User: An arginine on a loop of my target, a DUF3168 domain-containing protein from Actinomyces, meets three side chains of an 86-residue minibinder in the starting model. How do substitutions around this site fare?

Target: MTATPRAVDAKEILLTWLTDQVSVPVVSTRPDNKDAPATFVRLLLTGGTGRHDRALHTTQLTIDSYAPTTAAAVELALAVDAAVHGAVAGLSPVVRVSGTSPSESPDPDTTSARATATYQITTRLLT

Starting binder: SSLRDRLADTLLAIYDVIDNVIPNSNSYLTSSIMDGMGDMVEDFLTSGVSADEAVEEFVKFFNENGMPTSPELVRRLKAVFERALQ

Predicted complex (target, then binder):
């Protein structure tokens, strides 16, 4: 009988990676509005194409960049974009990253500006 | 682990070709397409087909699934399979 290797927790490793790569807080849960920093990044696991059970696994992450102005949010989102794509070279076990360009996406629950991008993160399975 | 490693390496090389040659490559890389490519590569690695045969199967698969092909795609895929199937 075959043993099925495990998928990596891509959100957890990307959260750690981005915390090292950007100078603003990186969080999984959006802070309450009164406690939120002026500028921050949030990661959300939004699915993915799933497993190629044999060797690879692909996870979808949505990454929100919040800032006081739209220009600042987009600038932060572009820095995040570079860091996420840099994970291929810098963050084992990440082996492929694909994503959309960041788009302006105001959050109705806050007055801060937000830019959003979605990424497919492919990792090797754990053995 | 050798088969799993070879499969992963070969699939990653194929994805790199697709990403660099096909515009908007992610629009084609659905779960079923990725599974189909995985099945084909695993079969090639275990059956000993030639690089030319592997490329022919991939082109047929792309055509059946409405994925674009080109001479550049074929050349790059052939190079991948030449390395993987030696």
């Amino acid at each position: 009988m075959t043993a099925t290797p495990r998928a990596v927790d891509a959100k957890e490793i990307l959260l750690t990676w981005l915390t090292d790569q950007v100078s603003v807080p990186v969080v999984s849960t959006r802070p309450d509005n009164k406690d939120a920093p002026a500028t921050f990044v949030r990661l959300l696991l939004t699915g993915g194409t799933g497993r190629h059970d044999r060797a690879l696994h692909t996870t979808q992450l949505t990454i929100d960049s919040y800032a006081p102005t739209t220009a600042a949010a987009v600038e932060l989102a572009l820095a995040v974009d570079a860091a996420v794509h840099g994970a291929v070279a810098g963050l084992s076990p990440v082996v492929r990253v694909s994503g959309t360009s960041p788009s302006e996406s105001p959050d109705p629950d806050t007055t801060s500006a937000r830019a959003t991008a979605t990424y497919q993160i492919t990792t090797r399975l754990l053995t | 682990s050798s088969l799993r490693d070879r499969l992963a390496d070969t699939l990653l090389a194929i994805y790199d070709v697709i990403d660099n040659v096909i515009p908007n490559s992610n629009s084609y890389l659905t779960s079923s397409i990725m599974d189909g490519m995985g099945d084909m590569v695993e079969d090639f690695l275990t059956s000993g087909v030639s690089a030319d045969e592997a490329v022919e199967e991939f082109v047929k698969f792309f055509n059946e699934n409405g994925m674009p092909t080109s001479p550049e795609l074929v050349r790059r895929l052939k190079a991948v399979f030449e390395r993987a199937l030696q």

Expert: All structures and effects here are computed, not measured, and come from comparing predicted interfaces. That arginine is the target's Arg54, contacted by the binder's Arg4 in helix 1 and Asp39 and Glu42 in helix 2. Each variant is built on and compared with the incumbent, the best design so far.

User: What does L7A+D9K do?

Expert: It is strongly disfavored by the calculation. In helix 1, Leu7 packs on the target's Ala55 and Asp9 forms a salt bridge with its Arg124. The variant has no reliable pose, but alanine would offer less packing and lysine could repel the arginine.

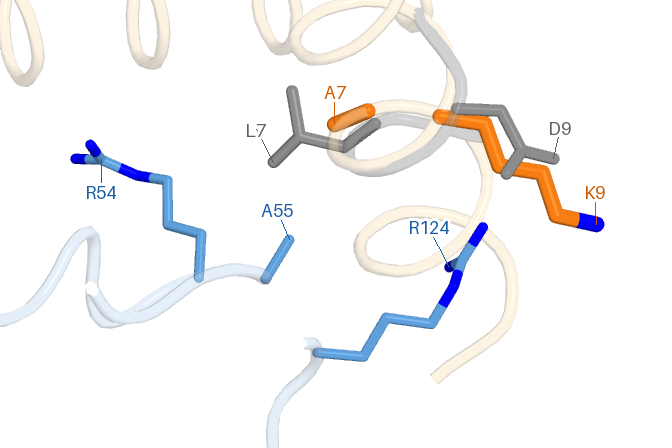
L7A and D9K overlaid on the earlier pose near target Arg54, Ala55 and Arg124, with old side chains gray, new ones orange and target residues blue. The close-ups each come from a single predicted structure, whose polar contacts are dashed; the text follows the consensus of the predictions, so the two can differ.

User: And L12Q+N26E+M34E?

Expert: This comes out behind in the prediction, with no dependable placement. Leu12 rests on the target's Leu56 and Val95, and Met34 on its Thr49 and His52, so polar replacements may weaken both patches. The binder's loop residue Asn26 also risks its hydrogen bond to target Ser98.

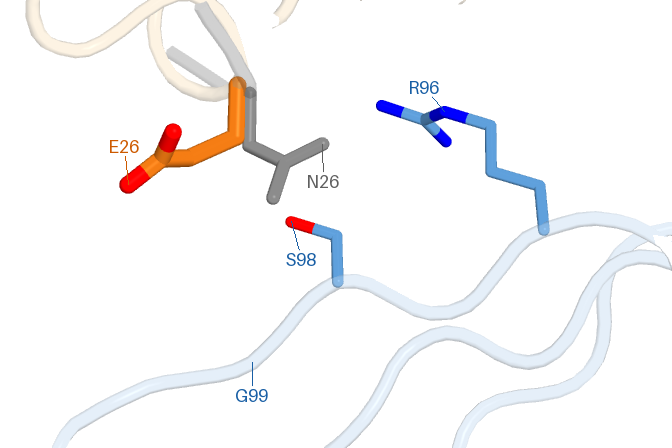
N26E overlaid on the earlier pose, near target Arg96, Ser98 and Gly99.

User: How about D19S+N26D+D35I?

Expert: The calculation disfavors it, and the pose is uncertain. Serine cannot keep Asp19's salt bridge to target Arg96, a plausible cost. Asp35 only grazes the target's Arg51 and His52, and the three effects cannot be separated.

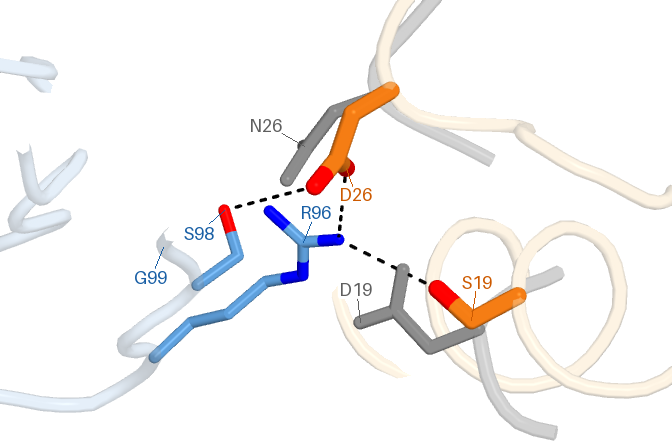
N26D and D19S with target Arg96, Ser98 and Gly99.

User: What happens with R4V+D9Y+D19R?

Expert: It is predicted to destabilize the complex greatly, leaving no clear pose. Arg4 packs on the target's Pro5, Arg54 and Ala55 and hydrogen-bonds to the Arg54 backbone. Valine cannot make that side-chain bond, and the acids paired with target Arg124 and Arg96 both disappear.

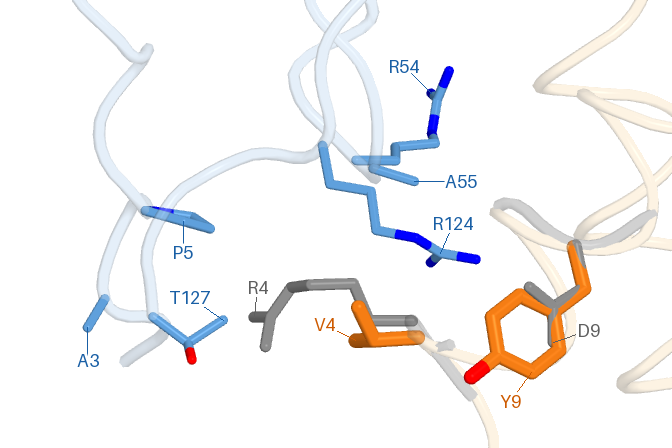
R4V and D9Y overlaid on the earlier pose, near target Pro5, Arg54, Ala55 and Arg124.

User: And A8V+S31D+E42M?

Expert: It comes out far behind in the prediction and cannot be placed reliably. Ala8 sits against target Leu56, where valine might crowd. Ser31, which brushes target Thr49, gains a charge, while methionine gives up Glu42's salt bridge to target Arg54.

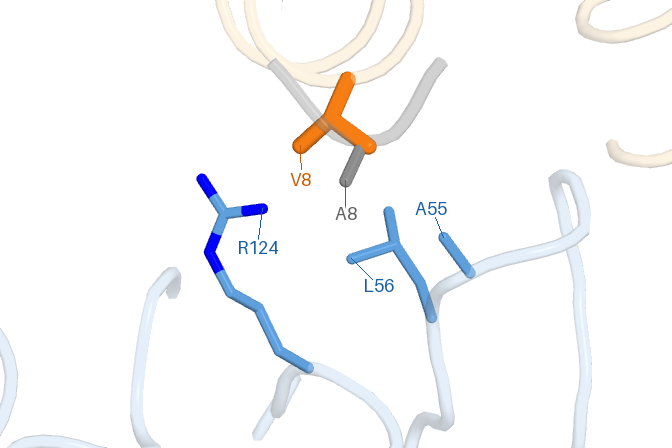
A8V beside target Ala55, Leu56 and Arg124.

User: What about N26A+E42R?

Expert: The calculation strongly disfavors the pair. With no trustworthy pose, the explanation is inference: alanine removes the hydrogen bond to target Ser98, and arginine puts a like charge by target Arg54.

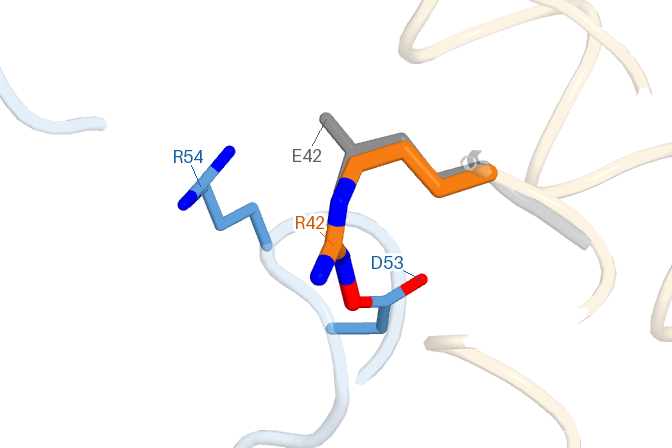
E42R beside target Asp53 and Arg54.

User: How does D9Y+S25W fare?

Expert: It is predicted to destabilize the complex, and its placement is unresolved. The binder's Ser25, in a loop, has no consistent target contact. Losing Asp9's bridge to target Arg124 is the more obvious suspect, though tryptophan could disturb the loop.

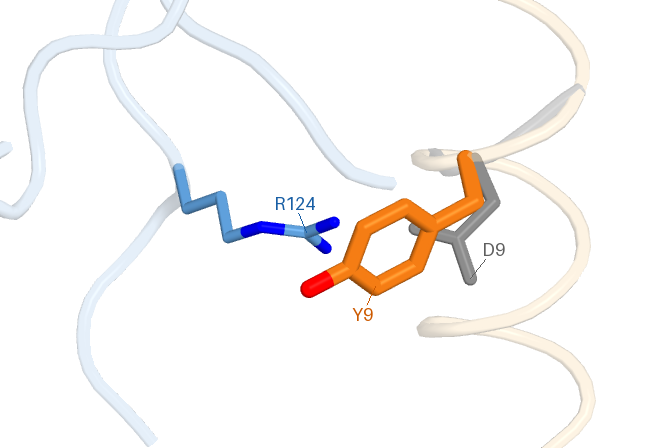
D9Y overlaid on the earlier pose, beside target Arg124.

User: And L7I+M34I?

Expert: This comes out ahead in the prediction and becomes the incumbent. Ile7 still packs on target Ala55, while Ile34 keeps target Thr49 and trades His52 for Thr58. The binder's Leu29 gains a backbone hydrogen bond to target Gln120, and its Tyr15 leaves target His52. Branched hydrophobic side chains may seat the helices better, but neither substitution can be credited alone.

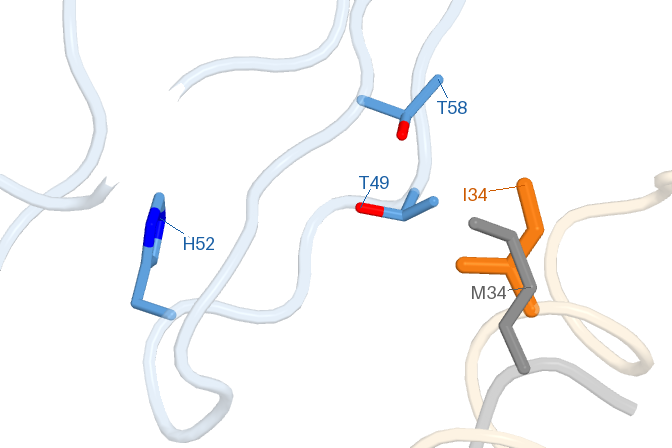
M34I among target Thr49, His52 and Thr58.

User: What does S31T+D39S do?

Expert: It is disfavored by the calculation. In helix 2, Ser31 now packs on target Thr49, whereas threonine only skims it, and Ser39 loses the aspartate's salt bridge to target Arg54. The new contacts with target Gln120 and Thr58 also vanish, suggesting a wider loosening.

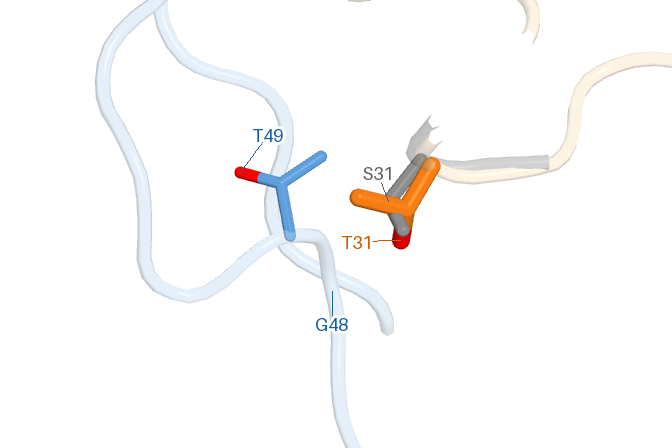
S31T beside target Gly48 and Thr49.

User: How about D19W+I34L?

Expert: The prediction puts it far behind, without a credible pose. Tryptophan removes the charge pairing with target Arg96, and leucine may fit target Thr49 and Thr58 less well than isoleucine.

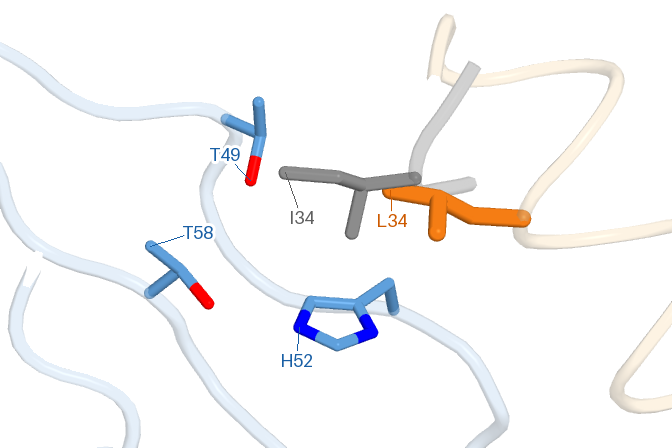
I34L among target Thr49, His52 and Thr58.

User: And S31D+G38A?

Expert: A large destabilization of the complex is predicted, with no settled pose. Aspartate may be hard to accommodate against target Thr49. The binder's Gly38 hardly reaches target Arg54, so its contacts say little about alanine.

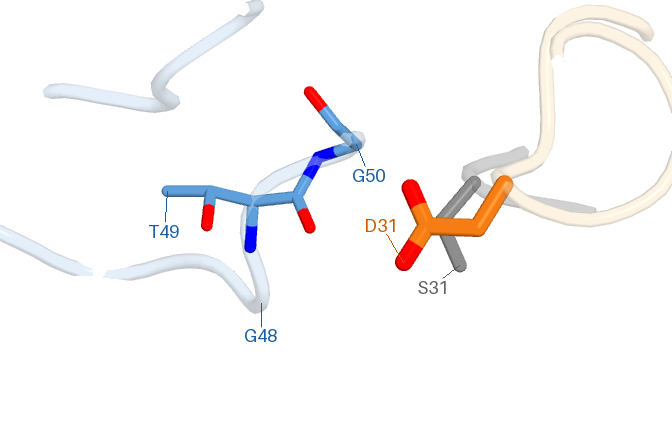
S31D near target Gly48, Thr49 and Gly50.

User: What about Y15Q+D39Q+E42D?

Expert: This is heavily disfavored by the calculation, and the placement is unreliable. The glutamines remove Tyr15's ring from target Arg96 and Asp39's charge from target Arg54, either of which could matter. Glu42 has only marginal contact with that arginine in this incumbent.

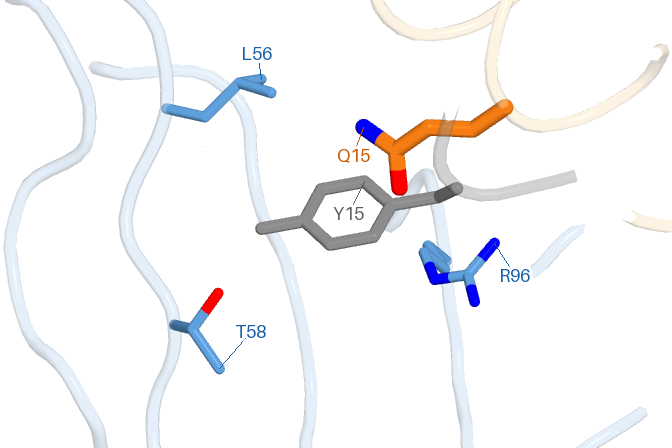
Y15Q near target Leu56, Thr58 and Arg96.

User: How does R4E+D9E fare?

Expert: It comes out about level in the prediction, so the incumbent stays. The pose is different: Glu4 gives up packing on target Pro5 and Ala55 and just grazes Arg54, while Glu9 leaves target Arg124 to pack on and hydrogen-bond with Thr2. The tie therefore says little about tolerance in the incumbent's pose.

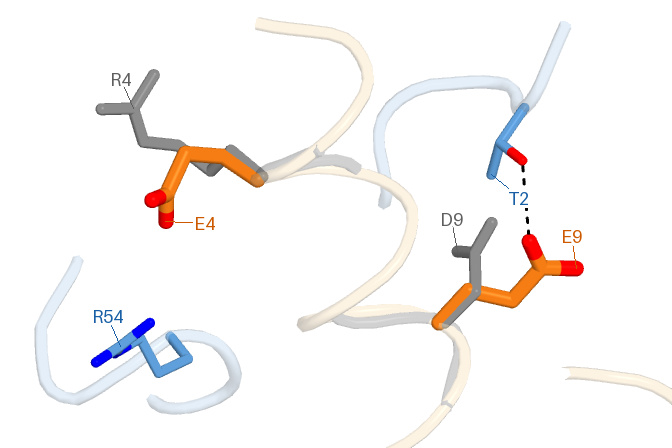
R4E and D9E near target Thr2 and Arg54, with the old binder overlaid on the new pose.

User: And N26D+L29Y?

Expert: The calculation disfavors it and gives no firm pose. Both positions lie in the binder's loop, where Asn26 contacts target Ser98 and Leu29 has its backbone bond to target Gln120. A bulky tyrosine might displace the loop, though its effect is not isolated.

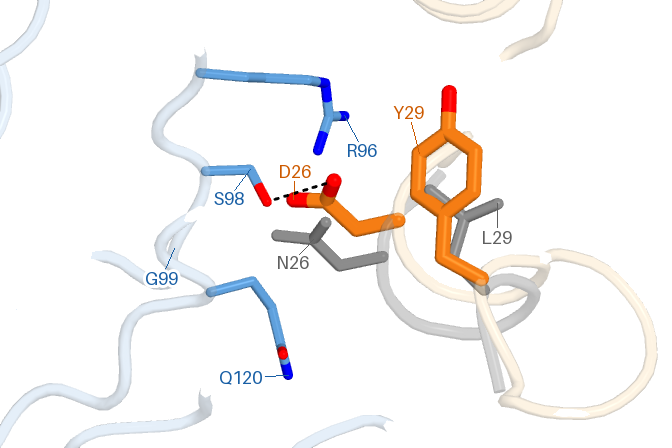
N26D and L29Y near target Arg96, Ser98, Gly99 and Gln120.

User: What happens with L12Y+Y15F+N26D?

Expert: It is predicted to stabilize the complex greatly and takes over as incumbent. Tyr12 keeps target Val95 and trades Leu56 for Val88, packing on it and hydrogen-bonding to its backbone. Phe15 covers the target's Leu56 and Val95 as well as Arg96. Asp26 keeps the bond to target Ser98 and adds a salt bridge to Arg96.

The pose shifts: the binder's Ala8 moves from target Leu56 to Arg124, Leu29 from target Gln120 to Arg96, and Ile34 leaves target Thr49. Fuller aromatic packing and the extra charge pair plausibly share the gain. N26D also appears in two disfavored variants, so its partners evidently matter.

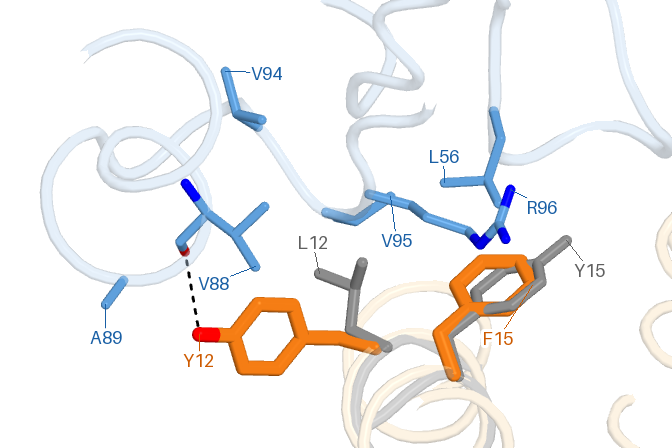
L12Y and Y15F with target Leu56, Val88, Val95 and Arg96, the old binder overlaid on the new pose.

User: How about R4I+N20S+I22T?

Expert: Favored by the calculation, it becomes the incumbent. Ile4 retains packing on the target's Pro5, Arg54 and Ala55, swaps Leu125 for Thr127, and loses the bond to the Arg54 backbone. The binder's Asp5 gains a salt bridge and backbone hydrogen bond with target Arg124, plus a hydrogen bond to Thr127. Positions 20 and 22 make no lasting target contact, which points toward Ile4 without isolating it.

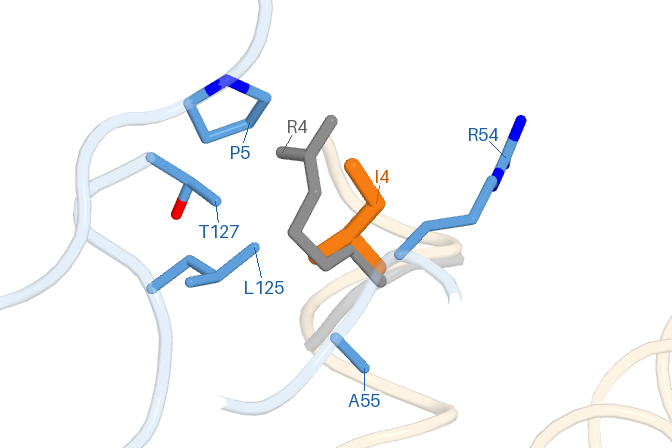
R4I among target Pro5, Arg54, Ala55, Leu125 and Thr127.

User: And I4V+Y12K+L29F?

Expert: It comes out behind in the prediction. The smaller Val4 loses target Pro5 and Arg54. Lys12 still packs on target Val88 and Val95 and bonds to the backbones of Val88 and Val94, while Phe29 stays on target Arg96. However, Asp5's backbone bond to target Arg124 goes, as does packing by Phe15 on target Leu56 and Ser31 on target Thr49. Thinner packing probably outweighs lysine's extra bond.

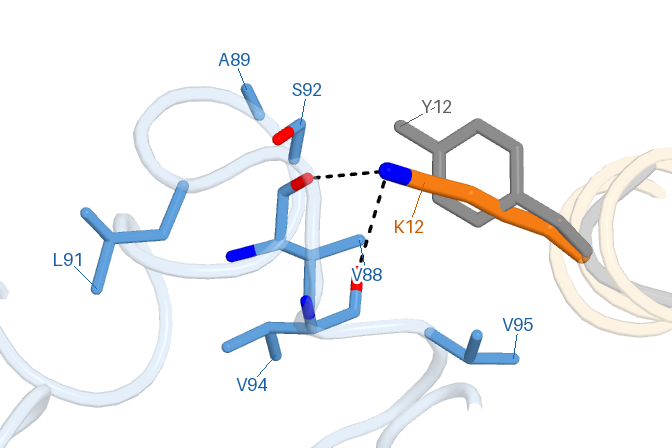
Y12K near target Val88, Val94 and Val95.

User: What does I4T+A8N+L29Y do?

Expert: It is predicted to destabilize the complex severely, and no convincing pose emerges. Threonine reduces the nonpolar surface at position 4, asparagine may crowd target Arg124 where Ala8 fits, and tyrosine adds bulk against target Arg96.

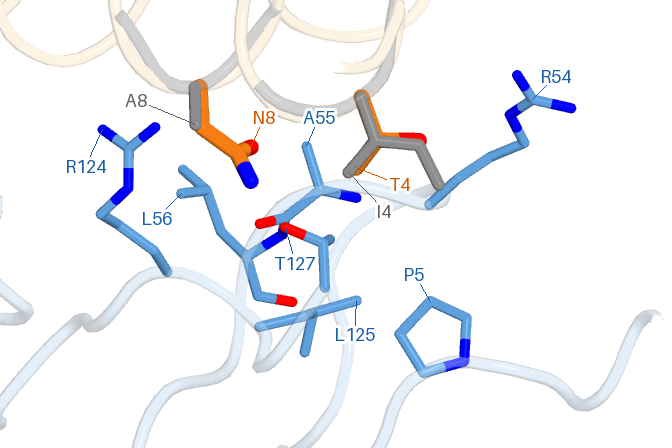
I4T and A8N overlaid on the earlier pose, near target Pro5, Arg54, Ala55, Arg124 and Thr127.

User: Which design is best overall?

Expert: The incumbent carrying R4I+L7I+L12Y+Y15F+N20S+I22T+N26D+M34I comes out far ahead of the start, with a confidently predicted interface.

Final binder: SSLIDRIADTLYAIFDVIDSVTPNSDSYLTSSIIDGMGDMVEDFLTSGVSADEAVEEFVKFFNENGMPTSPELVRRLKAVFERALQ

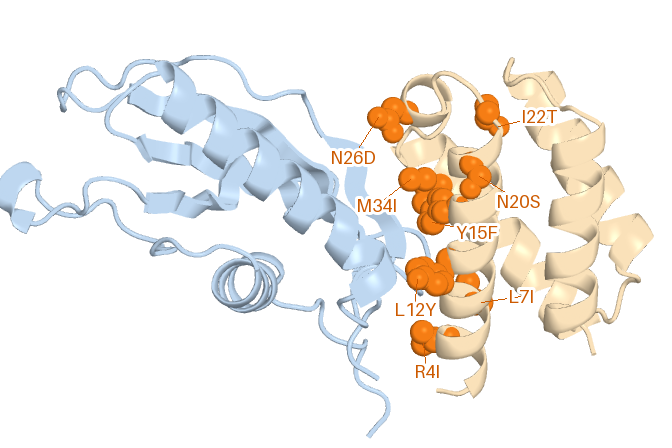
The final complex, with the target pale blue, the binder pale orange and side chains that differ from the start as orange spheres.

User: So what does this target want from a binder?

Expert: The predictions favor a hydrophobic face on helix 1, flanked by acids that meet the target's arginines. That means isoleucines at binder positions 4 and 7 around target Ala55, a small Ala8, and Leu11, Tyr12 and Phe15 over the target's Leu56, Val88 and Val95. The binder's Asp5 and Asp9 pair with target Arg124, Asp19 and Asp26 with Arg96, and Glu42 with Arg54. Along the loop and helix 2, the favored design has Leu29 on target Arg96, a small Ser31 on Thr49, and Ile34 and Asp35 at His52.

The predictions argue against neutralizing or reversing the acids at binder positions 9, 19, 39 and 42, although the last two end up near the like-charged target Asp53. They also discourage enlarging positions 8, 29 and 31, or shrinking Ile4. Because every variant combines substitutions, each single-position preference remains an inference.